# Designing a minibinder against streptomycin 3'-kinase

Target, streptomycin 3'-kinase from Actinomycetes: MFSTRTWTRVTSGESGAEVHRSPDGRQHAKSVPAAREAELAGERDRIAWLATTGVPGPTVVDWHVDEGGACLVTSTVEGVPADSVSAGTLRRAWPAIVELVGALHGLPAGDCPFSRDLAAMWAVARDVVARGAVNAAFLPVEQQSTPPAELLARLSAELETRLAQEPADTVVCHGDLCLPNIILTPDGSAVAGLIDLGRLGRADSHADLALLLTNARETWTSESEATAADEAFTDIDDDRRRFYLHLDPLTWG

Starting binder, 89 residues: MDEIEYIIKQLKKLAKIIRKLIKSVEDKGEYTKEEVEEFAEVQREVKFLRKQYREYVDEYGENEEVAELFQELNRLMRRFKKLLRRLSS

Co-folded model of the target and the binder:
């Protein structure tokens, strides 16, 4: 019988999910109540699928369900989160990050069984806004005093155009591609893997790139460094980058 | 006080605020509207200070203490956002 009683708790039980790390540090166990089982199973399936692709990430080690909830056990991606390193280290790692993102986005989209397309993201955003569940802290600073319904209305005016653009740039996206979810090898020379795969699915590549490039700007120490990092990715459409950047905070709630 | 000393002092103040917010929310297992608004104000101040520091770096080069403070502050802010996301879902 599987037990985490000798494991180290990583997150509080009050948050609705508990995360424990194995004594040797090589595994993590995430437990949720029964009401959240389907969500955790979706994360399990995404982890398992990505593991078949050659893009580095965790592996599913075990899965347990009982009347009290579900528990997902995964391998630990060993290394250092990219958000915890200096600008100098991130600059040296950037070519490896660009290459990894290229490998992910280059996977045959037809092989990916998960979708997180714009229509689905829009439906989530409408629901979150209608419930008054938008957290202002997730918004870009300049939007934090704007009512979420107004933010959604602005995006609605662009929606038809963004839907028309999506088919040509649909790739396998991480869905939450920010520096904390990119694990570097300890020497910082390569990407050890992607984590937090619960939003993985087919989407416009700008859904990933908007998050990555904006999140990385918190680390860069000069505008020229930030521009150089952005320019390592070709064919970025500024309007789509802005659209997906503004949509993302409205999908959390 | 000079520009870099001001930035250092402000970054240390903001890091303290975020550490307090993280502890409060983790201890309660929930957050208030006031705590979200306080964090949003920190986000605005950090954005302003980052712009000031980038201008400083363009003219004078990097300052190691400021760079370390931004790195720590970024980590704290991302940790708090992640906590808020967990409690919202």
């Amino acid at each position: 019988m599987f037990s985490t009683r000798t494991w180290t708790r990583v997150t509080s039980g009050e948050s609705g999910a508990e995360v424990h790390r194995s004594p040797d540090g090589r595994q993590h166990a995430k437990s949720v109540p029964a009401a959240r089982e389907a969500e955790l199973a979706g994360e399990r399936d995404r982890i398992a699928w990505l593991a078949t692709t050659g893009v580095p990430g965790p592996t599913v080690v075990d899965w347990h369900v009982d009347e009290g909830g579900a528990c997902l056990v995964t391998s630990t991606v060993e290394g250092v989160p990219a958000d915890s390193v200096s600008a100098g280290t991130l600059r040296r790692a950037w070519p490896a990050i660009v290459e990894l993102v290229g490998a992910l986005h280059g996977l045959p989209a037809g092989d990916c069984p998960f979708s997180r397309d714009l229509a689905a993201m829009w439906a989530v955003a409408r629901d979150v806004v209608a419930r008054g569940a938008v957290n202002a802290a997730f918004l870009p600073v300049e939007q934090q005093s704007t009512p979420p319904a107004e933010l959604l209305a602005r995006l609605s005016a662009e929606l038809e155009t963004r839907l028309a653009q999506e088919p040509a740039d649909t790739v396998v996206c991480h869905g939450d591609l920010c520096l904390p979810n990119i694990i570097l090898t300890p020497d910082g020379s390569a990407v050890a893997g992607l984590i937090d795969l619960g939003r993985l699915g087919r989407a416009d590549s700008h859904a990933d790139l908007a998050l990555l490039l904006t999140n990385a700007r918190e680390t860069w120490t000069s505008e020229s460094e930030a521009t150089a990092a952005d320019e390592a990715f070709t064919d970025i459409d500024d309007d789509r980058r802005r659209f997906y950047l503004h949509l993302d905070p409205l999908t959390w709630g | 006080m000079d520009e870099i000393e001001y930035i250092i002092k402000q970054l240390k103040k903001l890091a303290k605020i975020i550490r307090k917010l993280i502890k409060s929310v983790e201890d309660k297992g929930e957050y208030t509207k006031e705590e979200v608004e306080e964090f949003a104000e920190v986000q605005r101040e950090v954005k302003f200070l980052r712009k000031q520091y980038r201008e400083y770096v363009d003219e004078y080069g990097e300052n190691e203490e400021v760079a370390e403070l931004f790195q720590e502050l970024n980590r704290l802010m991302r940790r708090f956002k992640k906590l808020l996301r967990r409690l919202s879902s």

The binder docks through its second and third helices. On the target, the site includes an exposed nonpolar patch at Ala137, Phe138 and Val141, the stretch from Arg217 to Glu223, the Asp83–Ser86 loop, and Asp176 near Trp252. All structures and outcomes here are computed, and none has been tested experimentally. Each design is compared with the reference, meaning the best design so far.

## Around target Phe138 and Val141

Leu84→Val with Arg85→Met in the binder is predicted to impair binding severely. The shorter valine only grazes target Phe138, where leucine packs against it. Methionine keeps arginine's packing on target Phe138 and Trp252 but cannot form its salt bridge to Asp176. Either loss could be responsible.

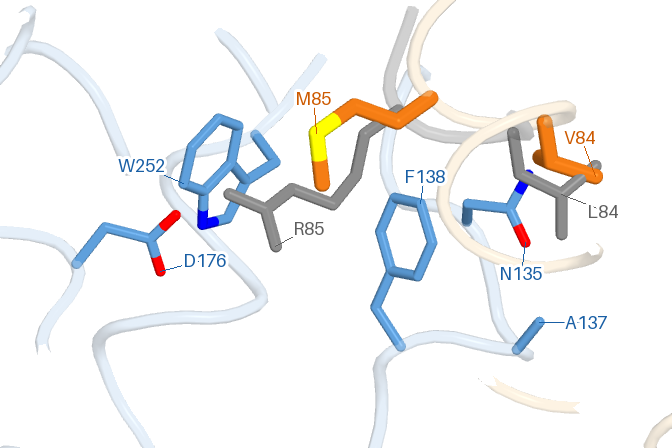
Leu84→Val and Arg85→Met near target Phe138, Asp176 and Trp252, with old side chains gray, new ones orange and target residues blue. Here and below, any dashes link polar atoms that lie close in one sampled model; the discussion ignores those that don't recur across predictions.

Arg44→Leu with Val57→Ile likely makes a much poorer binder than the reference. Leucine still rests on target Val141 but loses arginine's hydrogen bond to Gln144, and binder Gln43 stops packing on target Ala137. Ile57 makes closer contact with target Thr221, apparently without compensating.

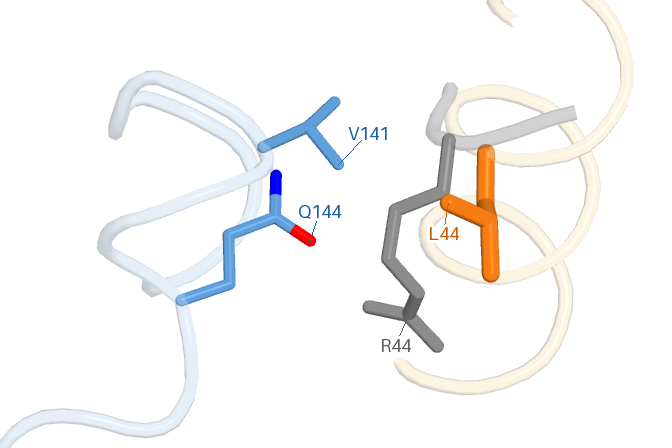
Arg44→Leu beside target Val141 and Gln144.

For Lys81→Ile with Ser88→Gln, we'd expect stronger binding than the reference's. Both original residues barely reach the target. Isoleucine now puts a nonpolar side chain against target Phe138. Glutamine packs on target Asn135 and Phe138 while hydrogen-bonding to Asn135 and the Ala133 backbone. The pair plausibly covers the aromatic ring and satisfies its polar rim, and both replacements carry forward.

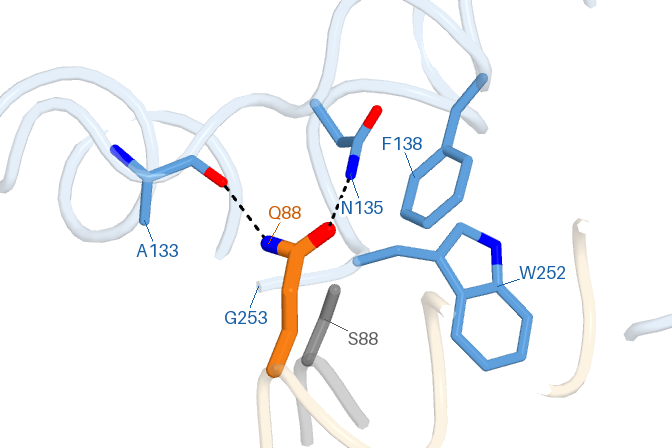
Ser88→Gln near target Ala133, Asn135 and Phe138.

Val36→Asn with Leu84→Lys sharply weakens predicted binding. The originals pack on target Asn135 and Phe138 respectively, but the variant cannot be placed on the target with confidence, so there are no new contacts to read. Putting polar or charged groups at these packing positions is a plausible cause.

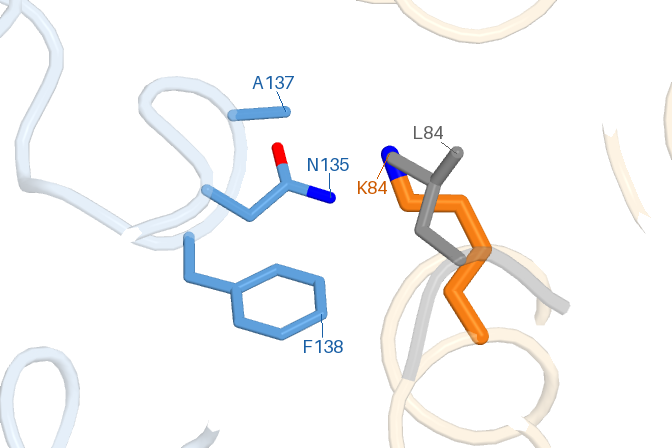
Leu84→Lys near target Asn135, Ala137 and Phe138.

## Across helices 2 and 3

With Arg54→Gln and Gln88→Glu, the binder is likely poorer than the reference. Arg54 hydrogen-bonds to the target backbone at Arg217 and Trp220 and pairs with Glu223, whereas glutamine finds no stable partner. Glu88 keeps the hydrogen bond to target Asn135 but loses the one to the Ala133 backbone, perhaps because a carboxylate cannot donate as an amide does. Binder Arg85 also loses its salt bridge.

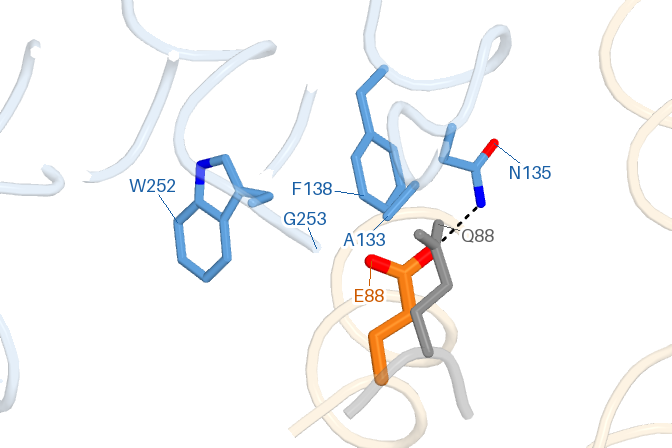
Gln88→Glu near target Ala133, Asn135 and Phe138.

For Gln43→Asn with Asp58→Glu, we'd expect weaker binding. Gln43 hydrogen-bonds to target Gln144 and the Ala137 backbone. Asparagine, one carbon shorter, loses these bonds and packs on Val141 instead. Position 58 has little contact before or after, so the shortened amide is the likelier cause.

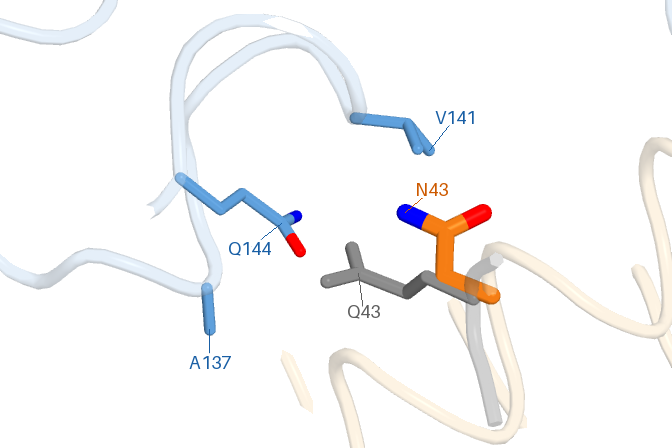
Gln43→Asn among target Ala137, Val141 and Gln144.

Val57→Ala with Arg85→Tyr is predicted to impair binding greatly. Position 57 only brushes target Thr221 either way. Tyrosine packs on target Phe138 and Trp252 but, like methionine, gives up the salt bridge to Asp176, and binder Gln88 loses its hydrogen bonds too. Packing alone seems insufficient at 85.

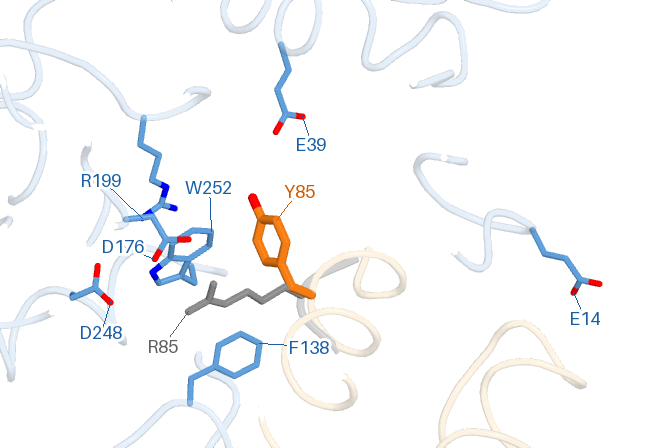
Arg85→Tyr near target Phe138, Asp176 and Trp252.

Glu26→Gly with Ala40→Val likely gives a better binder. Position 26, on helix 1, has no lasting target contact in either form. Ala40 hardly reaches target Gln144, while valine packs on Ala136, Ala137 and Gln144. Filling that gap probably explains the gain, though valine is not tested alone. Both replacements join the reference.

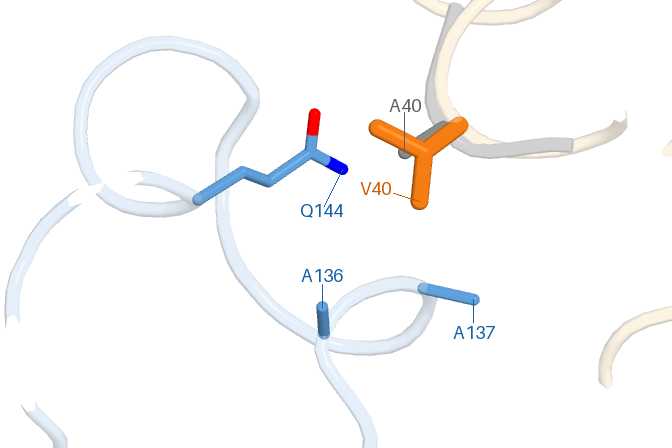
Ala40→Val beside target Ala136, Ala137 and Gln144.

## Along helix 3

For Leu84→Phe with Gln88→Leu, expected binding is weaker than the reference's. Phenylalanine extends the packing at target Phe138 to Ala137. Leu88 packs on target Phe138 and Gly253 but cannot make glutamine's hydrogen bonds to Ala133 and Asn135. Added grease seems a poor trade for those bonds, although the bulk at 84 could also hurt.

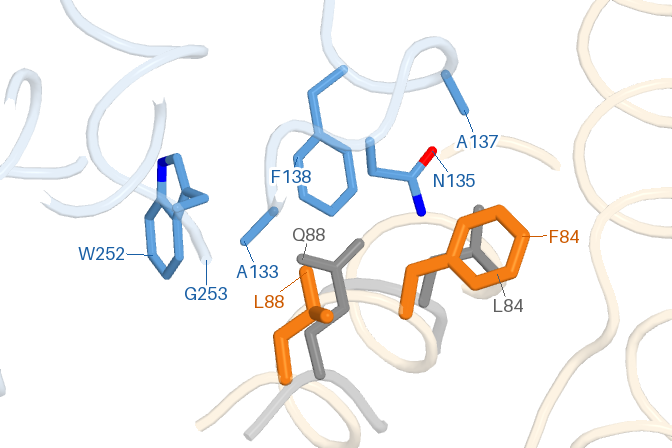
Leu84→Phe and Gln88→Leu near target Ala133, Asn135, Ala137 and Phe138.

Arg85→Lys with Arg86→Glu leaves predicted binding about where it is, so the reference stands. Lysine preserves both the packing on target Phe138 and Trp252 and the salt bridge to Asp176. Set beside methionine and tyrosine, this suggests that the positive charge matters. Position 86 trades packing on target Ser15 for a hydrogen bond from its own backbone to target Arg36.

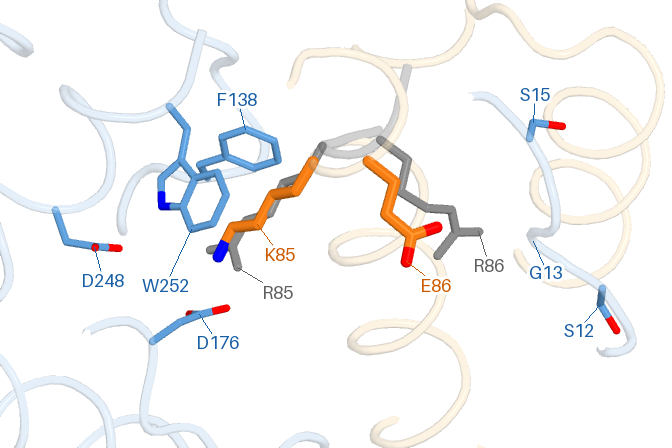
Arg85→Lys and Arg86→Glu near target Ser15, Phe138, Asp176 and Trp252.

Gln71→Val with Arg78→Ser likely makes a better binder, and both carry forward. Gln71 hydrogen-bonds to the target backbone at Ser84 and Val85, and valine packs on those residues instead. Ser78 gives up arginine's salt bridges to target Asp83 and Glu218, but hydrogen-bonds to Asp83 and still packs on Pro180. Smaller, less flexible side chains may seat more easily here, though the contacts alone don't explain the gain.

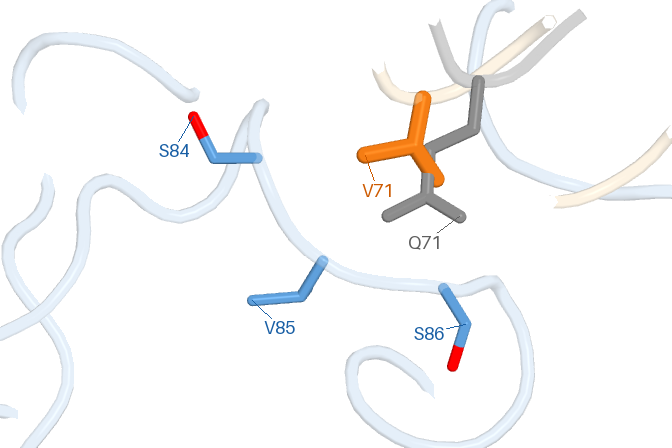
Gln71→Val against target Ser84, Val85 and Ser86.

For Ile22→His with Arg86→Glu, we'd expect binding on par with the reference, which is retained. Histidine loses only a glancing contact with target Ser12. Arg86 scarcely touches the target in this reference, whereas glutamate packs on target Ala17 and forms a salt bridge with Arg36. That pairing at the edge of the site brings no evident benefit.

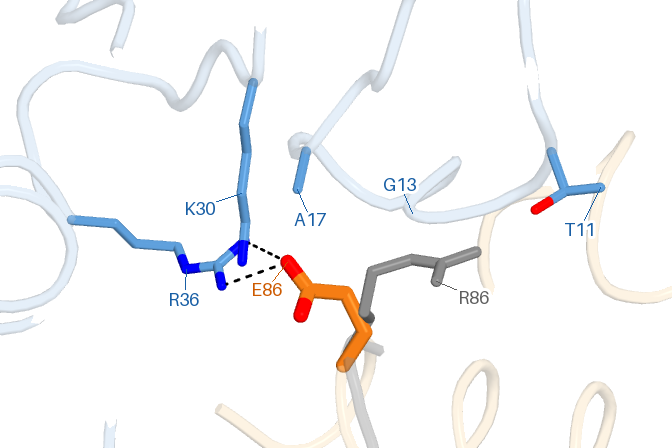
Arg86→Glu near target Ala17 and Arg36.

## Facing target Arg217 to Glu223

Asp27→Asn with Arg54→Trp doesn't appreciably move predicted binding, and neither is kept. Asn27 merely grazes target Gly13. Tryptophan loses arginine's hydrogen bond to the target Arg217 backbone, keeps the one to Trp220, and lies along Trp220 through Glu223. Given the glutamine result, position 54 may need a large side chain that reaches this stretch more than it needs a charge.

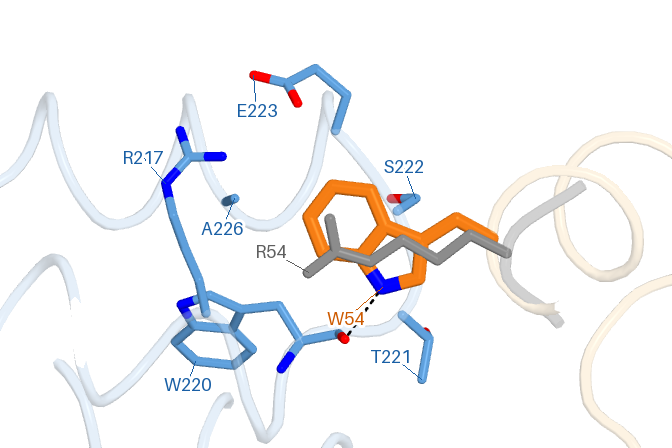
Arg54→Trp beside target Arg217 and Trp220 through Glu223.

Arg50→Asp with Asn74→His likely yields a poorer binder. Arg50 packs on target Glu218, hydrogen-bonds to its backbone and pairs with its carboxylate. Aspartate loses all of this and may be repelled. His74 still packs on target Glu218 and hydrogen-bonds to it, though no longer to its backbone. Binder Arg54 also loses its hold on the target, so the charge reversal may unsettle this whole region.

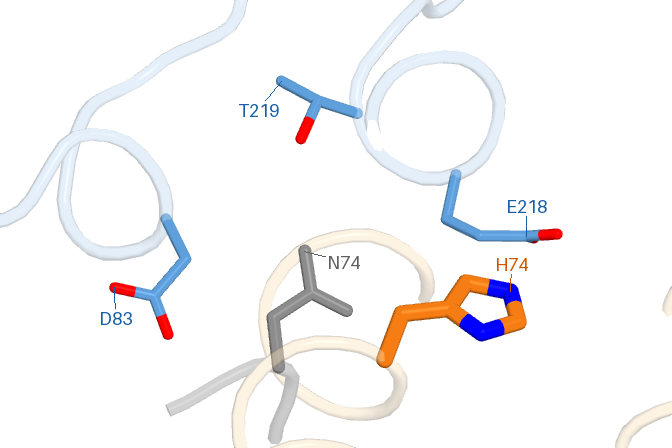
Asn74→His near target Asp83, Glu218 and Thr219.

## The overall interface

The best design combines Glu26→Gly, Ala40→Val, Gln71→Val, Arg78→Ser, Lys81→Ile and Ser88→Gln. Its modelled interface is confident, and it is predicted to bind far better than the starting design.

Final binder: MDEIEYIIKQLKKLAKIIRKLIKSVGDKGEYTKEEVEEFVEVQREVKFLRKQYREYVDEYGENEEVAELFVELNRLMSRFIKLLRRLQS

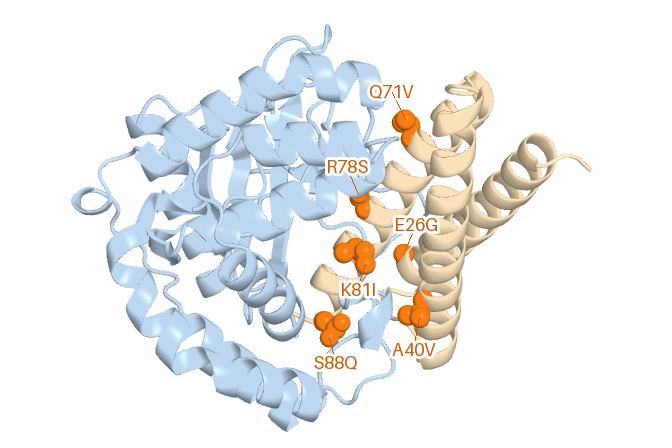
The final complex, with the target pale blue, the binder pale orange and side chains that differ from the start as orange spheres.

Since the replacements come in pairs, preferences at single positions remain inferences. Over target Ala136–Phe138, the predictions favor medium-sized nonpolar side chains: binder Val40, Ile81 and Leu84. Around that patch they favor long polar ones, with Gln43 and Gln88 bonding to the target backbone and Arg44 lying on target Val141.

Target Asp176 appears to want arginine or lysine at binder position 85, and target Glu218 suits binder Arg50. Binder position 54 accepts arginine or tryptophan, while the compact Val71 and Ser78 fit against target Asp83–Val85. Position 86 tolerates either charge.

The predictions argue against neutralizing 85, making 50 acidic, shrinking or charging 84, shortening 43, and trading the hydrogen-bond donors at 44 or 88 for leucine.